Substitutions in a nanobody modelled against a Myxococcota HPt domain-containing protein

The starting design was a 124-residue nanobody (VHH), modelled with all three CDR loops against a mostly helical surface of an HPt domain-containing protein from Myxococcota.

Target, possibly one domain of the protein: MSRERFIELMTPALIRFGQDLKSLLRIVEDPEIDDQSRVAAAGALMHVISSPGAIPGVRGVLRYLGDALVIRLVLRDVRKRSPQGFRKHLEESPEMLDPLSEELEAMRAYLGDRVDVLEKAVTKFPTLNHQGHQAAACVDNPESSTWLYDAVHEALIDEIDFDEEDVVRELKQIDQILAPLDSRVSR

Starting nanobody: QVQLQESGGGLVQPGGSLRLSCAASGRTISIYPMGWFRQAPGKGREFVASIYGSFDITDYTDSVKGRFTISRDNAKNTMYLQMNNLKPEDTATYYCARNDGSPFDNGPESYNHWGQGTQVTVSS

The two are predicted to dock like this:
Amino acid sequence: MSRERFIELMTPALIRFGQDLKSLLRIVEDPEIDDQSRVAAAGALMHVISSPGAIPGVRGVLRYLGDALVIRLVLRDVRKRSPQGFRKHLEESPEMLDPLSEELEAMRAYLGDRVDVLEKAVTKFPTLNHQGHQAAACVDNPESSTWLYDAVHEALIDEIDFDEEDVVRELKQIDQILAPLDSRVSR
Amino acid sequence: QVQLQESGGGLVQPGGSLRLSCAASGRTISIYPMGWFRQAPGKGREFVASIYGSFDITDYTDSVKGRFTISRDNAKNTMYLQMNNLKPEDTATYYCARNDGSPFDNGPESYNHWGQGTQVTVSS
Repeated sequence: MSRERFIELMTPALIRFGQDLKSLLRIVEDPEIDDQSRVAAAGALMHVISSPGAIPGVRGVLRYLGDALVIRLVLRDVRKRSPQGFRKHLEESPEMLDPLSEELEAMRAYLGDRVDVLEKAVTKFPTLNHQGHQAAACVDNPESSTWLYDAVHEALIDEIDFDEEDVVRELKQIDQILAPLDSRVSR
Repeated sequence: QVQLQESGGGLVQPGGSLRLSCAASGRTISIYPMGWFRQAPGKGREFVASIYGSFDITDYTDSVKGRFTISRDNAKNTMYLQMNNLKPEDTATYYCARNDGSPFDNGPESYNHWGQGTQVTVSS
């Protein structure tokens, strides 16, 4: 039940992953969103383009599943801190933001306390640095904000290319994420 | 140009309290990781406390845990250090600092913008 519901919600989320990155970039660029939420969104984008993923040891589509999950945690926090600004973005991208509450519920139901590993990773996003650009600077410094825009778009062209058949096939193996997450929670 | 200005230092008896403030230009306090450092005469700058992230993740050097509290008011672009139960060994010049280097850690090398400092003297 929880596994099947999680796969049901994550399948379209992964198929639209590139659109989620663009939506997050619009949040970074929106001065009506609070500064701390904009920095967290920039950190999430930097995490996607610079690291092996939020779930250690997984590859392929499942690696990007970890990224999709931490993005949802950031979006939850943006919604909490800047609800009016979030509503504007929801009206512009309803397919990507409308399911957020259901996705968060399904994530908690399937992963349980393992979500805490992802929550902890999200707390570090404001401190991320890649190629001389700090997440905080991506909100404040035009050189870093331009770099982030270009880096996200380059990743969308060169590295992030999912089709539905690959997503469906890989998510049949979704339980592979549980052991890596367990290794970070407590042993 | 980032400008940081500390205030609130002074002379206090052991067991007393002080609250330091760091006023910043722009939106520095709300965007960047921030820290407090201190320097006693003849010593290097020592990490005291740091604050960052959407929900104000904090860290402290062991000698001040439970006595000092770092906080910030993003609307006023101001960071604070509440110092309680002060001891003679807390005597130092206190600096606020902004981290915009890599990697983030509590070493002074990770901070590239500094205030001019405010003196705290704990003496009987």

Numbering is sequential along each chain and follows no antibody scheme; residues belong to the nanobody unless marked as the target's. All structures and changes in binding were computed, and none was measured.

CDR1 spanned two acidic residues. R27 formed a salt bridge and S30 a hydrogen bond with target D35, while I31 and Y32 lay against target A136 and D140. In CDR2, Y52 hydrogen-bonded to target K124, and the following residues reached target Q36, D77 and R81. CDR3 met target Q134 through N99 and target T127 through F104. Each mutant was made from, and compared with, the best design so far, called the reference.

1. S102N and P108A changed two CDR3 residues that had no stable contact with the target. The calculation strongly disfavored the pair and could not place the mutant reliably. Losing a proline may have loosened the loop, but the contacts offered no explanation.

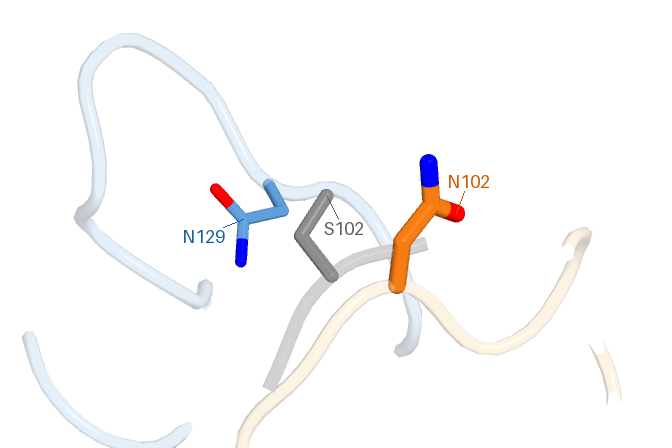
S102N near target N129, with the old side chain gray, the new one orange and the target blue. Throughout, dashed lines are the polar contacts of just the one model drawn; the text counts only contacts that most of the models share.

2. S54A and F55I were combined with S102N and P108A. In CDR2, S54 had hydrogen-bonded to target Q36 and R81, and F55 had rested on target D77 and R81. This mutant was favored and became the reference. I55 now lay against target P126, A54 grazed target Q36, V39 and P126, and N102 brushed target N129. Y52 exchanged its bond to target K124 for one to the backbone of target P126. Comparison with mutant 1 pointed to the CDR2 pair, whose smaller, nonpolar side chains may have let the loop settle around that proline.

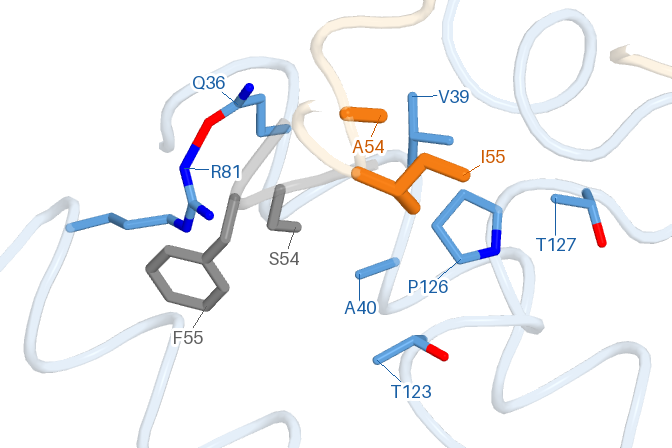
S54A and F55I among target Q36, V39, R81, P126 and T127.

3. G53Y put an aromatic ring on a CDR2 glycine whose backbone hydrogen-bonded to target Q36. The calculation showed no real preference, and the reference stood. Y53 only skimmed target Q36, suggesting that the ring was accommodated but found little to engage.

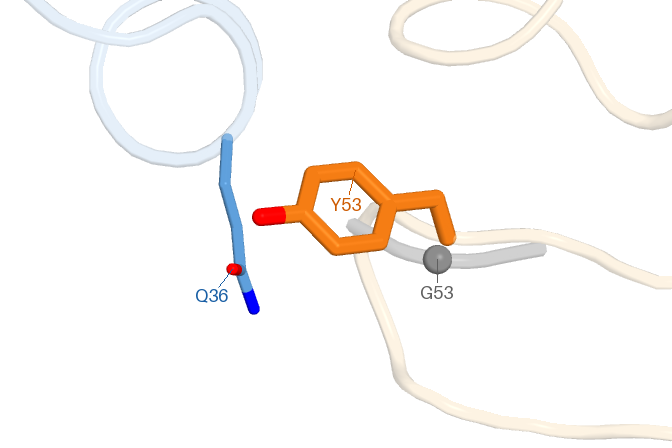
G53Y beside target Q36.

4. I31Y, Y32L, N99H and F104S altered four contact residues. I31 had touched target D35, A136 and D140; Y32 had covered target A136 and A137 and bonded to target D140; N99 and F104 had met target Q134 and T127, respectively. The set was heavily disfavored, and no dependable binding mode emerged. Extra bulk at 31 and loss of the tyrosine at 32 were plausible causes, though neither was isolated.

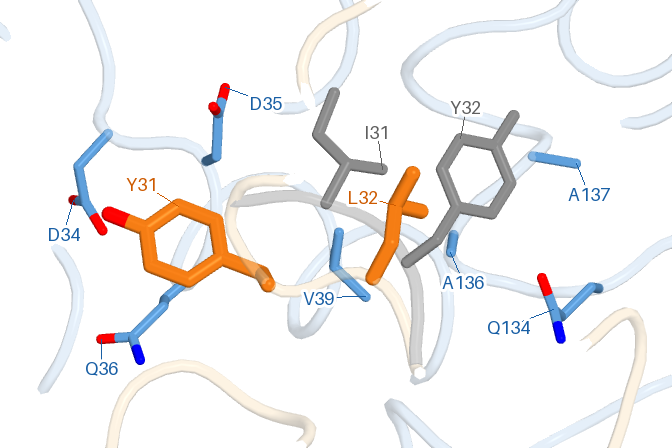
I31Y and Y32L overlaid on the reference pose, near target D35, V39, A136 and A137.

5. Y52F, A54Q, R98Y and G101L spanned CDR2 and CDR3. Y52 had bonded to target P126 and the G101 backbone to target N129 and Q134, while A54 lay lightly by target Q36 and R98 by target D140. Strongly disfavored, the mutant adopted no clear position. Phenylalanine lacks the hydrogen-bonding hydroxyl, and leucine may have prevented the close backbone approach that glycine allows.

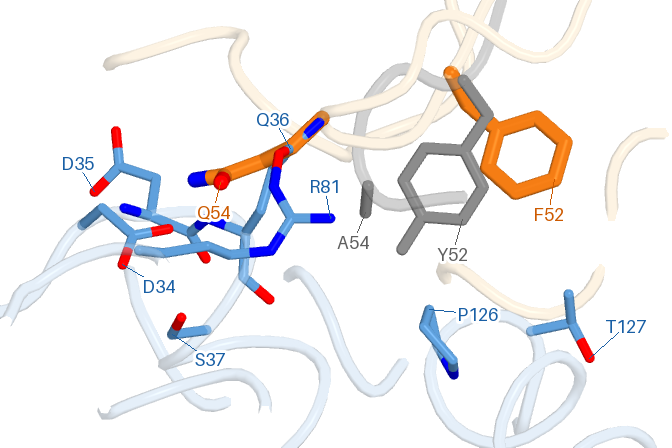
A54Q and Y52F overlaid on the reference pose, near target Q36, R81, P126 and T127.

6. G107S added a small polar side chain at a CDR3 position without lasting target contact. It was neither favored nor disfavored, and was not retained. The serine likewise stayed clear of the target, which probably accounted for the result.

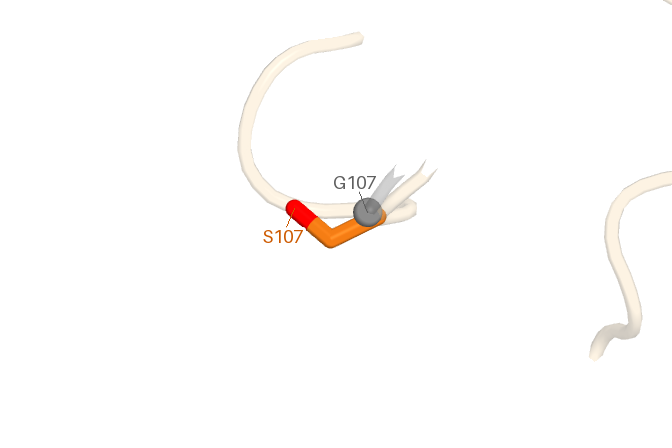
G107S, with no target residue near enough to draw.

7. I31N and Y32E replaced the CDR1 pair lying over target A136 and D140. The calculation disfavored them by a wide margin and gave no trustworthy complex. Both substitutions gave up nonpolar surface suited to the target's alanines, and the glutamate may also have been repelled by target D140.

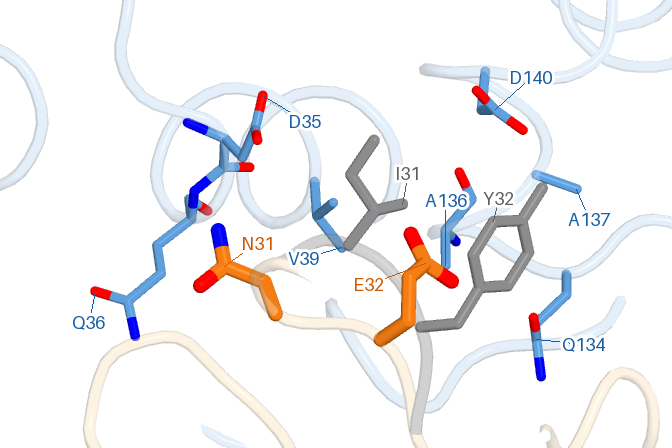
I31N and Y32E overlaid on the reference pose, near target D35, A136, A137 and D140.

8. Y32E was joined by A54M, G101N and N102D. Y32 had bonded to target D140 and G101 to target N129 and Q134; A54 and N102 had made only glancing contacts. This combination was strongly disfavored, with its placement unresolved. Two added negative charges may have suited the acidic site poorly, although crowding at 54 or 101 was also possible.

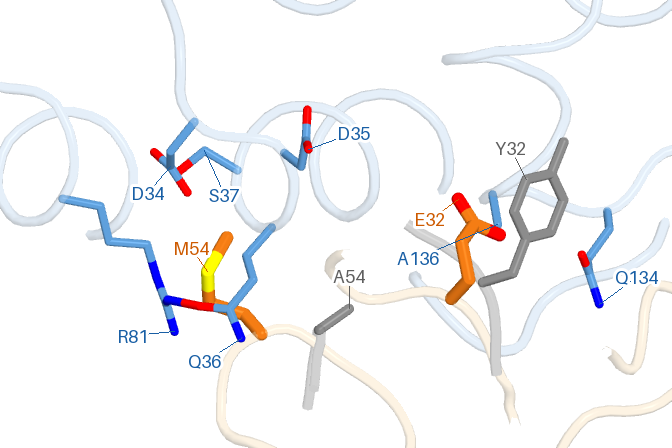
A54M and Y32E overlaid on the reference pose, near target D35, Q36, R81 and A136.

9. G53S and F104G changed the glycine bonded to target Q36 and the CDR3 ring resting on target T127. The calculation favored the mutant, and both substitutions were carried forward. S53 only brushed target Q36 and G104 had no stable contact, but Y52 now lay against target T127 and A54 against target V39, while I31 drew away from target D140. Removing the ring may have made room for Y52, though neither substitution was tested alone.

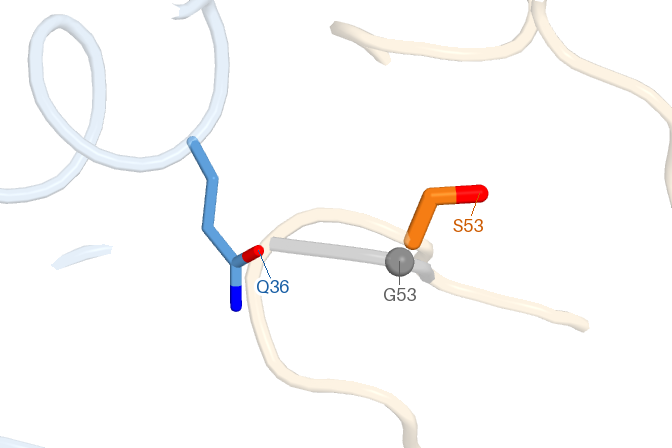
G53S beside target Q36.

10. I31M and Y32L, over target A136, were combined with D100Y and P103V in CDR3. D100 had grazed target Q134, and P103 had rested on target T127 and Q134. The result was heavily disfavored and could not be positioned with confidence. Leucine cannot reproduce the tyrosine's side-chain bond to target D140, and valine may have relaxed a loop shape held by proline.

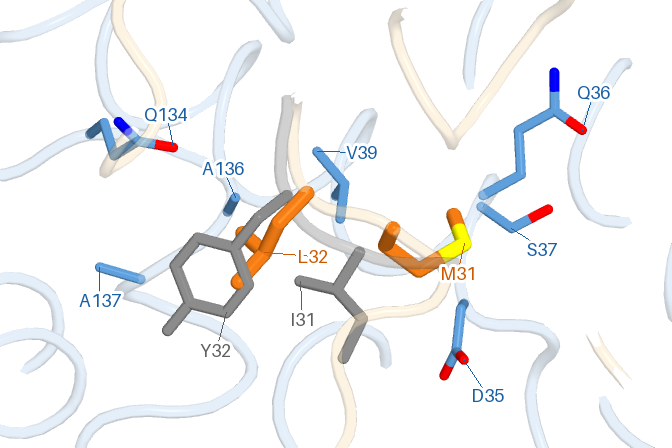
I31M and Y32L overlaid on the reference pose, near target D35, V39, A136 and A137.

11. S30A, Y52F, G101D and N102Q came together. S30 had hydrogen-bonded to target D35, Y52 to target P126, and G101 to target Q134 and N129, the last of which N102 also brushed. The calculation strongly disfavored the set and found no convincing arrangement. Removal of two bonding hydroxyls was a likely contributor, as was loss of the glycine.

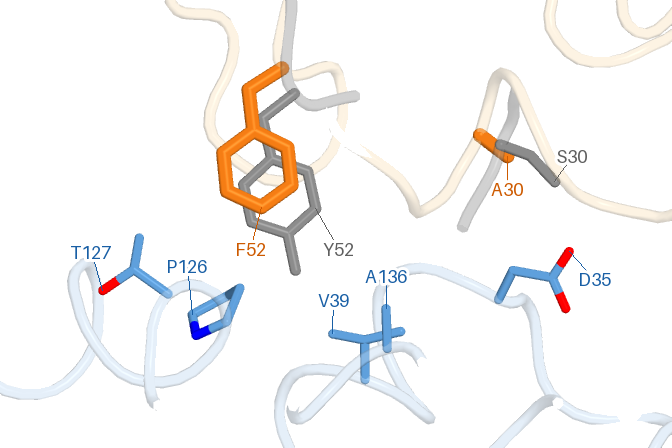
Y52F and S30A with target D35, V39, P126, T127 and A136.

12. P33F enlarged a CDR1 residue that only just reached target Q134. It was strongly disfavored. F33 contacted target T127, and I31 gained target V39 and D140, but packing was lost between S30 and target D35, Y32 and target A137, and A54 and target V39. The large ring, or the missing proline constraint, probably shifted the loops.

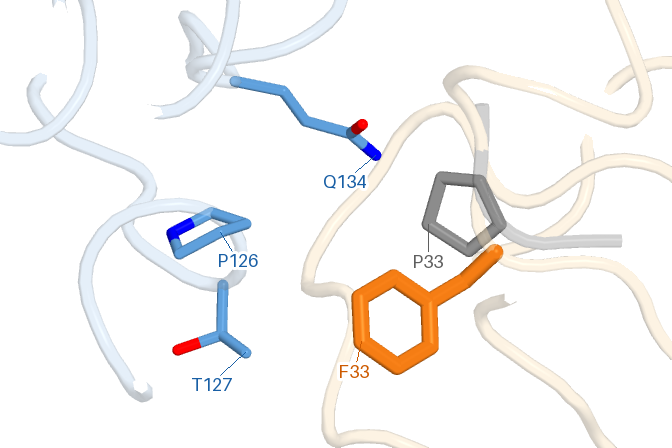
P33F near target P126, T127 and Q134.

13. I31P replaced the isoleucine lying against target D35 and A136. This single substitution was heavily disfavored, leaving no reliable model of the complex. Proline restricts the backbone and has less reach, so it may have both distorted CDR1 and reduced its packing.

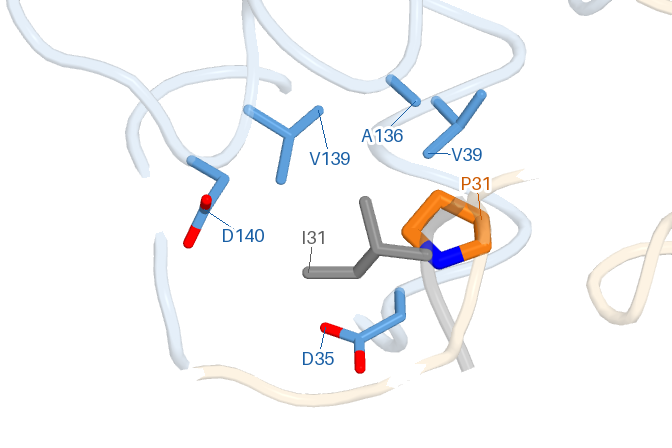
I31P overlaid on the reference pose, near target D35, V39, A136, V139 and D140.

14. Y52L exchanged the tyrosine that lay on target P126 and T127 and bonded to the backbone of the former. The calculation disfavored it. L52 kept only a marginal contact with target T127, and new packing of I31 on target V39 and P33 on target Q134 evidently did not compensate. Nonpolar character alone seemed insufficient here.

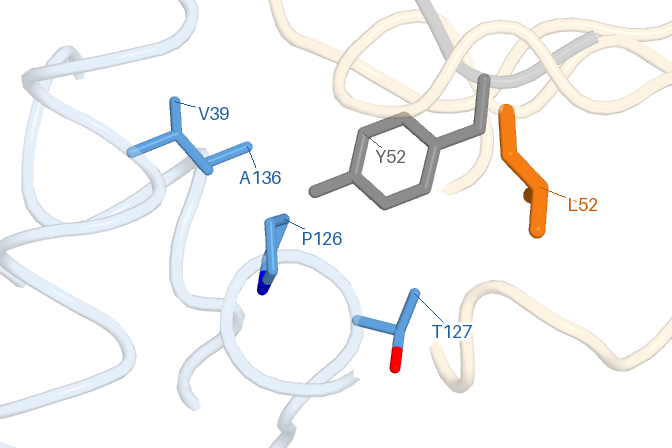
Y52L with target V39, P126, T127 and A136.

15. N112G removed a CDR3 side chain that had no persistent target contact. It was favored and became the reference. G112 also stayed off the target, while I31 regained contact with target D140. An indirect effect on loop shape was possible, but local contacts did not explain the gain.

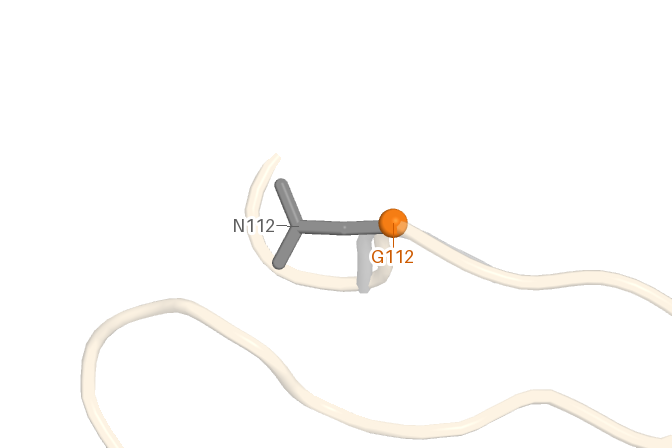
N112G, with no target residue near enough to draw.

Mutant 15 was the best design overall, carrying G53S, S54A, F55I, S102N, F104G, P108A and N112G. The calculation favored it greatly over the starting design, and its interface was predicted with moderate confidence.

Final nanobody: QVQLQESGGGLVQPGGSLRLSCAASGRTISIYPMGWFRQAPGKGREFVASIYSAIDITDYTDSVKGRFTISRDNAKNTMYLQMNNLKPEDTATYYCARNDGNPGDNGAESYGHWGQGTQVTVSS

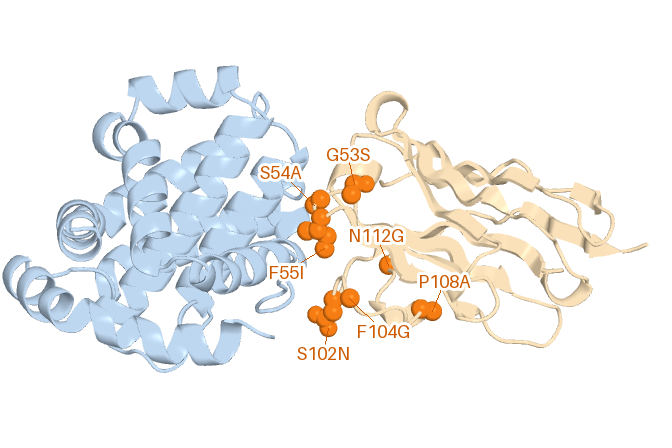
The final complex, with the target pale blue, the nanobody pale orange and side chains that differ from the start as orange spheres.

In CDR1, the predictions favored isoleucine at 31 and tyrosine at 32, which together covered target A136 and A137 and hydrogen-bonded to target D140. A positive charge at 27 and a hydroxyl at 30 engaged target D35, although R27 was never varied and lay near the like-charged target R38. In CDR2, they favored tyrosine at 52, offering both ring and hydroxyl to target P126, with modest nonpolar side chains at 54 and 55 against target V39 and P126. In CDR3, N99 and the G101 backbone supplied hydrogen bonds to the target's N129–Q134 loop, and P103 rested on target T127; no ring was needed at 104. The predictions argued against proline at 31, phenylalanine at 33 and leucine at 52. Every mutant that replaced Y32 or G101, including those with acidic residues there, was also strongly disfavored, although each carried other substitutions too.